# Substitutions in a nanobody against a Kazal-like domain

How does a protein grip a surface that mixes exposed hydrophobic side chains with polar backbone? It must cover the greasy groups while giving any buried amide a hydrogen-bond partner. Here that problem falls to a nanobody, and the target is a Kazal-like domain-containing protein from Neopterygii.

Target sequence: MANKTVLLFLLVIFTVDAKDKSGLYRKPSCDEMSAVQACPLNFAPVCGTDGNTYANECALCFHSQTTKTDILIMKEDSC

Starting nanobody: QVQLVESGGGLVQAGGSLRLACIASGRTSSIYGMAWFRQAPGKEREFVAAINWSDGSTYYGESVKGRFTISRDNAKNTVYLQMNRLKPEDTAVYFCAALLSPGGFTVNGPDFDFWGQGTQVTVSS

Predicted starting complex, target first:
């Protein structure tokens, strides 16, 4: 009885962890950046879904546009 | 091609000051920005300060704001880091870096195009 309850709880945890999290991440505000030729150098880090810590959201947007890669923000801080 | 040479590191007592310098040589006309990073043993590389080469705008990490000042001398292609009120937690290898791209940088990636060798700063209690 207890083993089945613990097993069901663990399966729910694994299922949640295995879900596609792209809908849970923040979409960067890159529309403004399409007209910007340079990013400021301020440090306001964001963690991209590509595993990189960007110095700020502008840097993420610039990298996303130049590589043609969709990058979302997993964390409002360093990875 | 740009070469960066750091100087000014050393041993200093807590509360003391040090001034780091980074001399850039080579094709320095392409530099967009200069920055200082630091790395302590067993820790990730940390952003310290940056300066925009054209307009002189400065940026600081939260742990050093108010204590450190980045400045430049464009005639000498040199950037400085004045470090005041030093604490033991400021102990690290300090790296100068040059950014040629206006697209900003990543902390854990190679967005900076050229790096110095690093200079050790040790702050004793």
């Amino acid at each position: 009885m207890a083993n089945k309850t613990v097993l069901l709880f663990l399966l729910v945890i694994f299922t949640v962890d295995a879900k596609d999290k792209s809908g849970l991440y923040r979409k960067p505000s890159c529309d403004e950046m399409s007209a910007v030729q340079a990013c400021p150098l301020n440090f306001a880090p964001v963690c991209g879904t590509d595993g990189n810590t960007y110095a700020n959201e502008c840097a993420l947007c610039f990298h996303s546009q130049t590589t043609k890669t969709d990058i979302l923000i997993m964390k409002e801080d360093s990875c | 091609q740009v070469q960066l040479v750091e100087s000014g590191g050393g041993l200093v007592q807590a509360g003391g000051s040090l001034r780091l310098a980074c001399i850039a040589s080579g094709r320095t006309s392409s530099i967009y920005g200069m920055a200082w990073f630091r790395q302590a043993p067993g820790k990730e590389r940390e952003f310290v300060a940056a300066i925009n080469w054209s307009d002189g705008s400065t940026y600081y990490g939260e742990s050093v704001k108010g204590r450190f000042t980045i400045s430049r001398d464009n005639a000498k292609n040199t950037v400085y880091l004045q470090m005041n009120r030093l604490k033991p937690e400021d102990t690290a290898v300090y790296f100068c870096a040059a950014l040629l791209s206006p697209g900003g940088f990543t902390v854990n990636g190679p967005d900076f195009d050229f790096w110095g060798q690093g200079t050790q700063v040790t702050v004793s209690s």

Numbering is sequential along each chain, with no antibody scheme applied. All structures and outcomes are computed, and none has been checked by experiment. Each step modifies the running best, initially the starting nanobody.

## Step 1: Y59L+G103F+G104L

Binder Y59, in CDR2, rests against target P40, L41 and N42. In CDR3, G103 and G104 graze target C39 and A59, and G103 also F62. The predicted outcome is a large decline in binding. No reliable pose emerges, and the lost ring and enlarged glycines are all suspects.

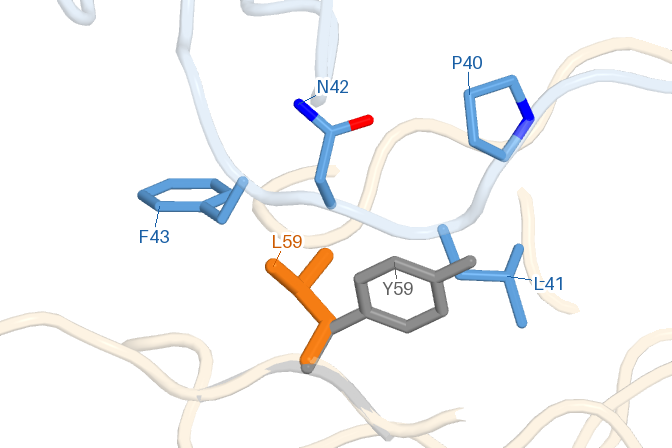
Y59L overlaid on the earlier pose near target P40, L41, N42 and F43, with old side chains gray, new ones orange and target residues blue. These views use one predicted model apiece and draw its polar contacts as dashes; only those that persist from model to model count as bonds in the text.

## Step 2: G103R

Binder G103, lightly touching target C39, A59 and F62, now changes alone. Computationally, this variant binds less well than the running best. Its placement is uncertain. Arginine may not fit here, or the loop may need glycine's backbone freedom.

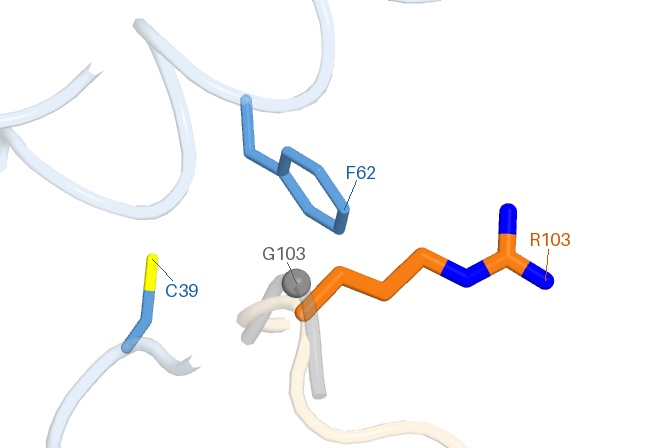
G103R beside target C39 and F62.

## Step 3: I51A+G103D+T106S

Binder I51 in CDR2 brushes target L41, G103 skims C39, A59 and F62, and T106 in CDR3 leans on T53 and Y54. Predicted binding falls steeply. Without a dependable pose, the new charge cannot be separated from the two trimmed side chains.

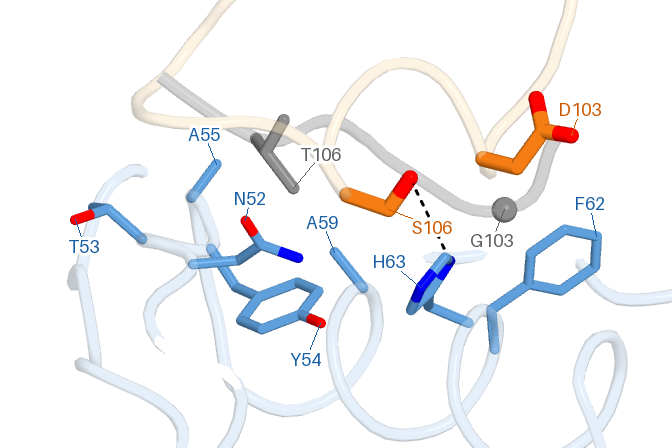
T106S and G103D near target T53, Y54, A59 and F62.

## Step 4: V107L

Binder V107, in CDR3, contacts target F43 and T53 and shares a backbone hydrogen bond with T53. Modelled binding remains comparable. Leucine keeps these interactions and also reaches target A55, so the position seems to tolerate a slightly larger aliphatic group. The substitution is not kept.

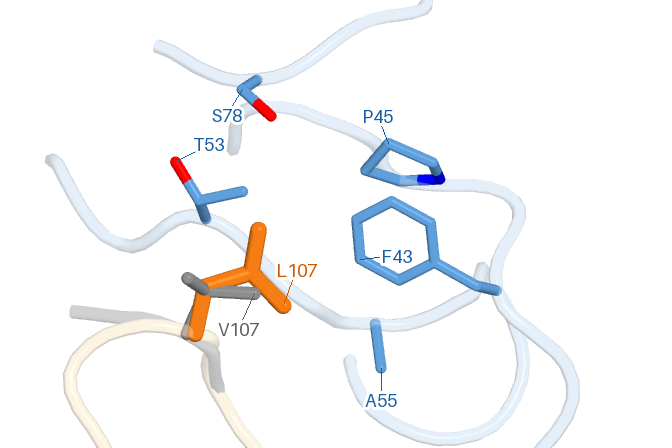
V107L near target F43, T53 and A55.

## Step 5: F112L

Binder F112, late in CDR3, has no persistent target contact. F112L is expected to leave affinity about the same. Leucine makes no lasting contact either, which probably explains the indifference. The starting design stays the running best.

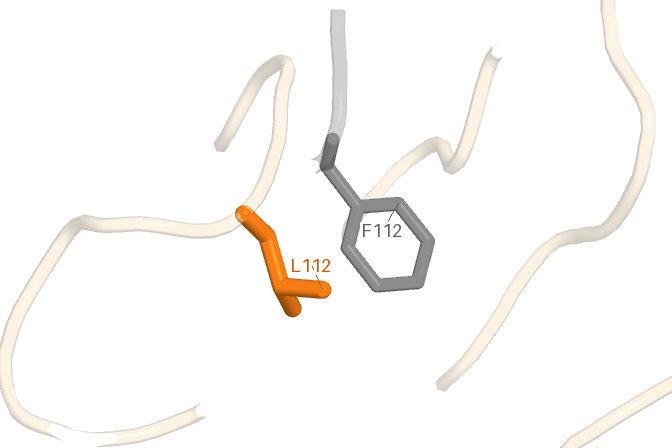
F112L, with no target residue close enough to draw.

## Step 6: T106I+V107L+F112L

Binder T106 lies against target T53 and Y54, V107 meets F43 and T53, and F112 has no steady partner. The likely result is better binding, and all three substitutions are carried forward.

I106 contacts target N52, Y54 and H63, while L107 preserves valine's interactions and L112 stays unengaged. Binder P102 gains target F62, and binder F105 loses target A55 packing. Replacing threonine's hydroxyl with hydrocarbon plausibly suits the Y54 ring. The other two substitutions are neutral singly, but T106I is never tested alone, so the credit belongs to the combination.

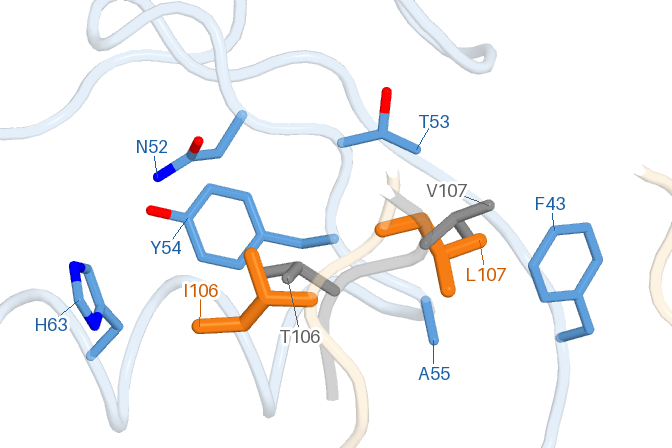
T106I and V107L among target F43, N52, T53, Y54 and H63.

## Step 7: Y59F+P102A+N108E

Binder Y59 covers target P40, L41 and N42. In CDR3, P102 contacts target A38 and F62 and hydrogen-bonds to C39 backbone to backbone, while N108 bonds to the T53 backbone. The prediction is a sharp decline, with no trustworthy pose. Losing a hydroxyl, proline's rigidity or an amide donor could each contribute.

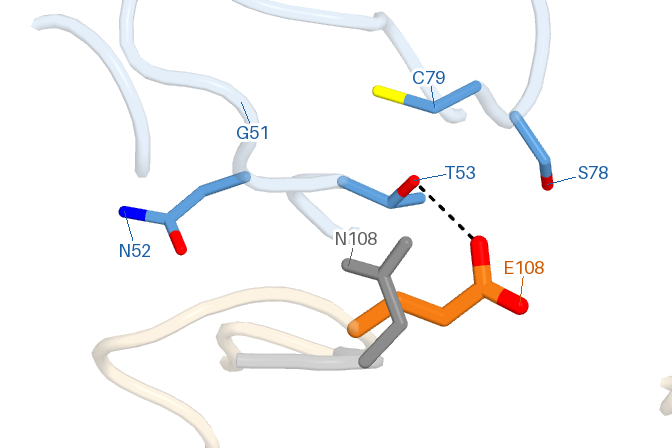
N108E near target G51, N52 and T53.

## Step 8: A50M+Y59W+G103Q

Binder A50 in CDR2 touches target L41, Y59 spans P40 to N42, and G103 grazes C39, A59 and F62. Computationally, this variant binds far less well than the running best.

M50 retains target L41, W59 keeps L41 and N42 but loses P40, and Q103 meets F62, which binder P102 gives up. Binder N52, L107 and N108 gain contacts with target L41, A55 and T53, respectively. The added bulk may displace better-fitting interactions, so new contacts need not mean a better interface.

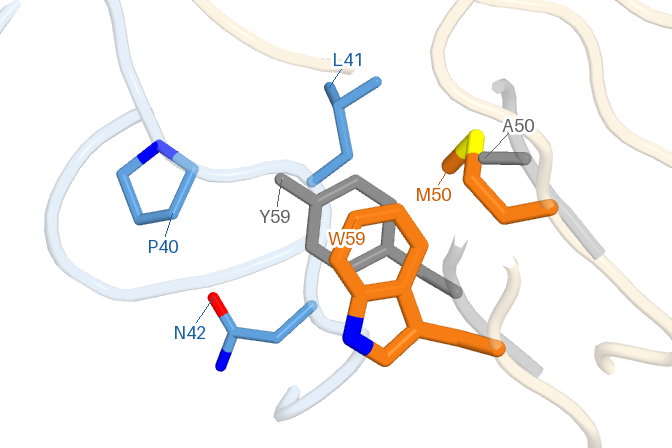
Y59W and A50M beside target P40, L41 and N42.

## Step 9: G33N+I51P+N108V

Binder G33 in CDR1 and I51 in CDR2 only brush target L41, while N108 hydrogen-bonds to the T53 backbone. Predicted binding drops heavily, and the complex is poorly defined. Valine's side chain cannot hydrogen-bond and proline may distort the binder's backbone, but no single cause is isolated.

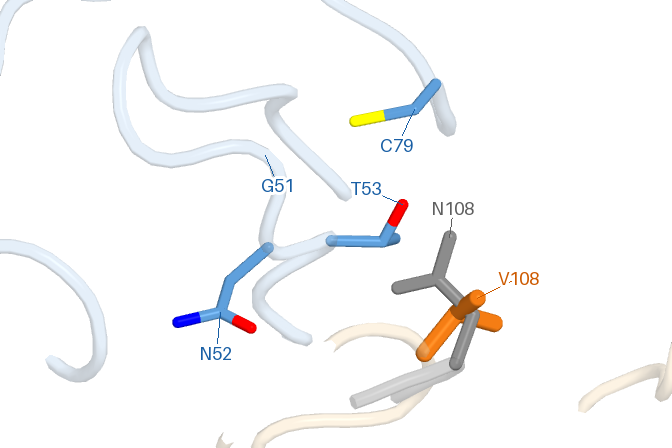
N108V near target G51, N52 and T53.

## Step 10: Y32S+G103N+G104S

Binder Y32, in CDR1, contacts target A38 and L41 and hydrogen-bonds to the C39 backbone. Both glycines skim target C39 and A59. Modelled binding deteriorates greatly, leaving no credible pose. Serine probably lacks tyrosine's reach, and replacing the glycines may also strain CDR3.

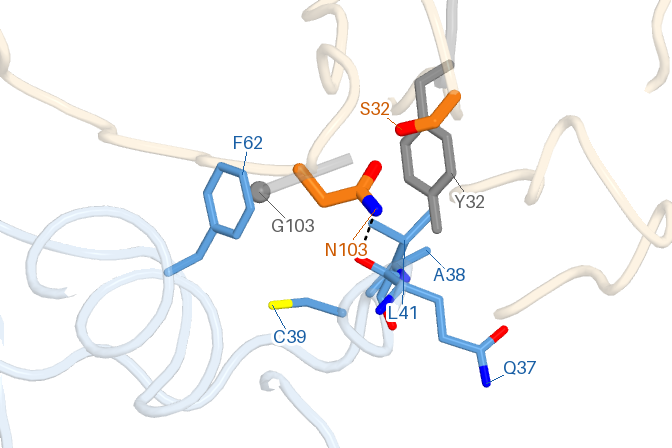
G103N and Y32S near target A38, C39, L41 and F62.

## Step 11: L107Y

Binder L107 sits against target F43 and T53, with a backbone hydrogen bond to T53. L107Y is expected to lower affinity. Tyrosine retains these interactions and binder P102 gains target Q37, so the contacts do not explain the loss. A rigid, hydroxyl-bearing ring may simply fit less well than valine or leucine.

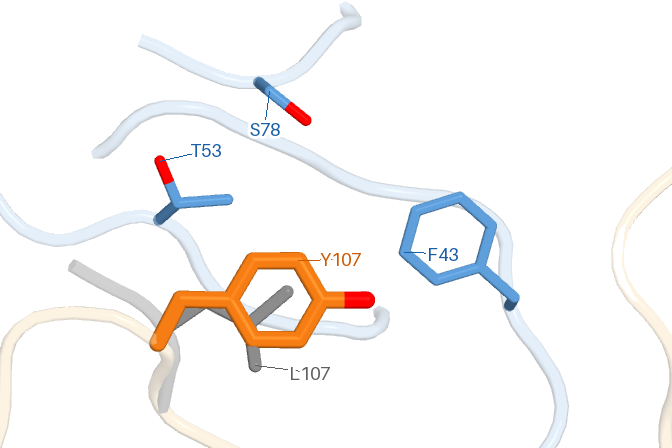
L107Y near target F43, T53 and S78.

## Step 12: Y59I+G103R+I106S

Binder Y59 lies along target P40 to N42, G103 grazes C39, A59 and F62, and I106 contacts N52, Y54 and H63. Binding is likely much worse, and no convincing pose is found. G103R is already unfavorable alone in the starting design, and shrinking the other two side chains may compound the damage.

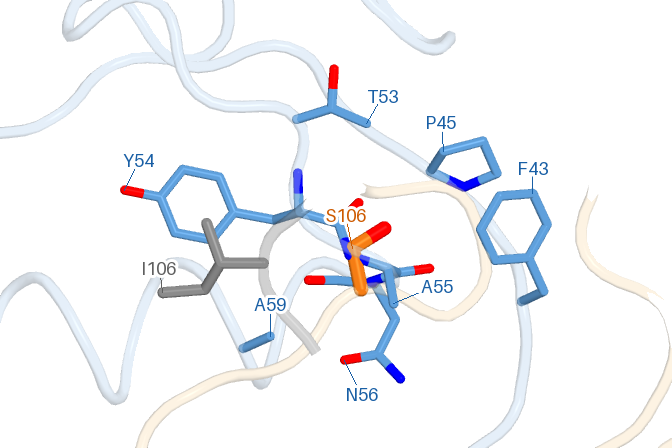
I106S overlaid on the earlier pose near target T53, Y54 and A55.

## Step 13: L107Q

Binder L107 again starts against target F43 and T53, backbone-bonded to the latter. The predicted outcome is a decline.

Q107 holds no steady contact. The backbone bonds from binder P102 to target C39 and binder F105 to target A55 disappear, as does I106's contact with target N52. New packing of binder F37, P102 and F105 against target F43, C39 and N52, respectively, does not compensate. An aliphatic residue at 107 seems to help seat the whole loop.

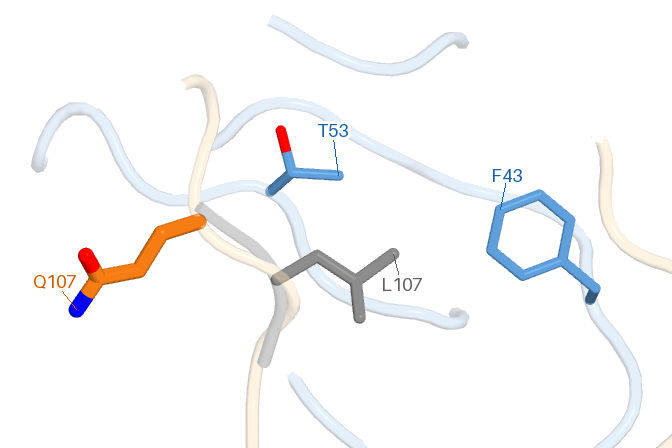
L107Q beside target F43 and T53.

## Step 14: N52M+S101M+G103S

Binder N52 in CDR2 brushes target L41. In CDR3, S101 and G103 graze target F62, and G103 also C39 and A59. Computationally, the variant compares very unfavorably with the running best. Its pose is unresolved, though two methionines and a lost glycine could crowd these close approaches.

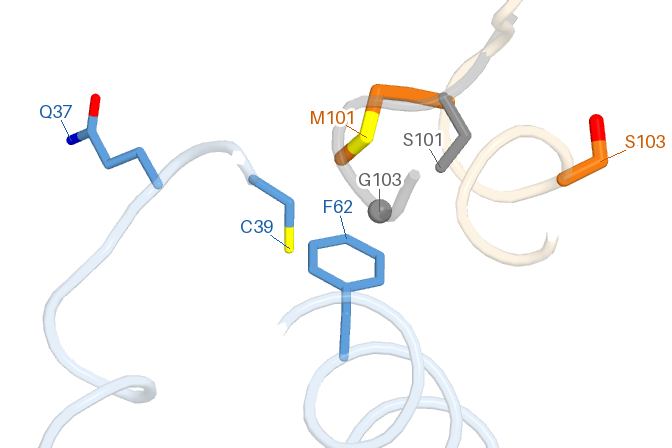
G103S and S101M overlaid on the earlier pose near target Q37, C39 and F62.

## Step 15: S101N+P102N+G104Q

Binder S101 skims target F62, P102 contacts A38 and F62 while backbone-bonded to C39, and G104 brushes C39 and A59. Predicted binding falls sharply, with no dependable placement. Replacing both proline and glycine may reshape the loop that presents the backbone hydrogen bonds.

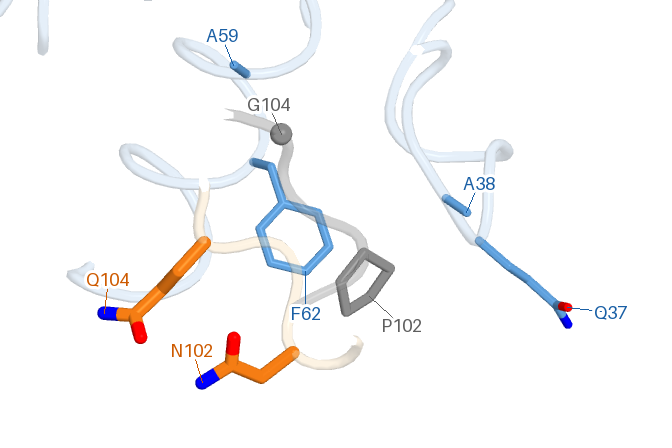
P102N and G104Q overlaid on the earlier pose near target Q37, A38, A59 and F62.

## Step 16: L99T

Binder L99, near the start of CDR3, makes only glancing contact with target L41. Modelled binding improves greatly, and L99T is kept.

T99 has no steady target contact, while binder framework residue F37 now meets target F43. That contact also appears with the unfavorable L107Q, so it is not a sufficient explanation. The smaller, beta-branched threonine may act indirectly by letting CDR3 settle differently.

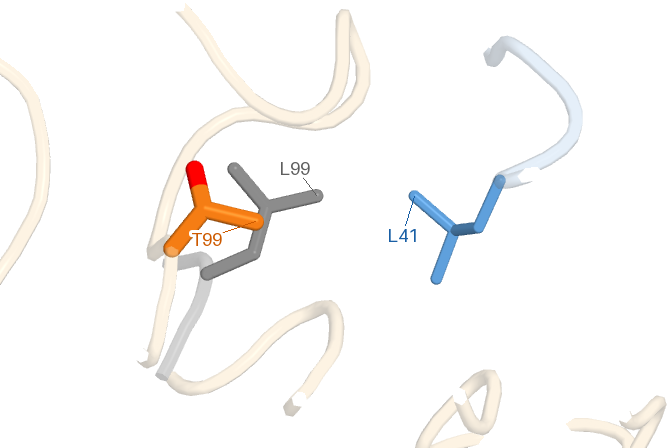
L99T near target L41.

## The resulting design

The best design overall carries L99T+T106I+V107L+F112L. It is predicted to bind far better than the start, with moderate confidence in the interface.

Final sequence: QVQLVESGGGLVQAGGSLRLACIASGRTSSIYGMAWFRQAPGKEREFVAAINWSDGSTYYGESVKGRFTISRDNAKNTVYLQMNRLKPEDTAVYFCAATLSPGGFILNGPDLDFWGQGTQVTVSS

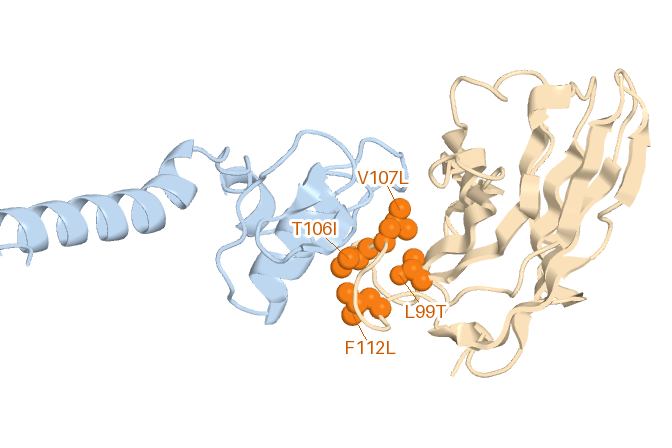
The final complex, with the target pale blue, the binder pale orange and side chains that differ from the start as orange spheres.

## What this target wants from a binder

The predictions favor aromatic cover for the target's A38 to F43 loop. Binder Y32 and Y59 share L41 with F105, while framework F37 and F47 meet F43. CDR3 supplies backbone hydrogen bonds from P102, F105 and L107 to target C39, A55 and T53, respectively, and the polar binder N108 also bonds to T53.

Binder position 107 favors valine or leucine over tyrosine or glutamine. Isoleucine at 106, against target Y54 and H63, belongs to the favorable combination. Threonine is preferred to leucine at 99, despite lacking a steady contact, and 112 accepts phenylalanine or leucine.

The predictions argue against arginine at binder 103 and, more tentatively, against any replacement of Y32, Y59, P102, G103, G104 or N108. Every variant altering these fares worse, but only G103R is tested alone. Even a residue that hardly meets the target may matter to how the loop fits.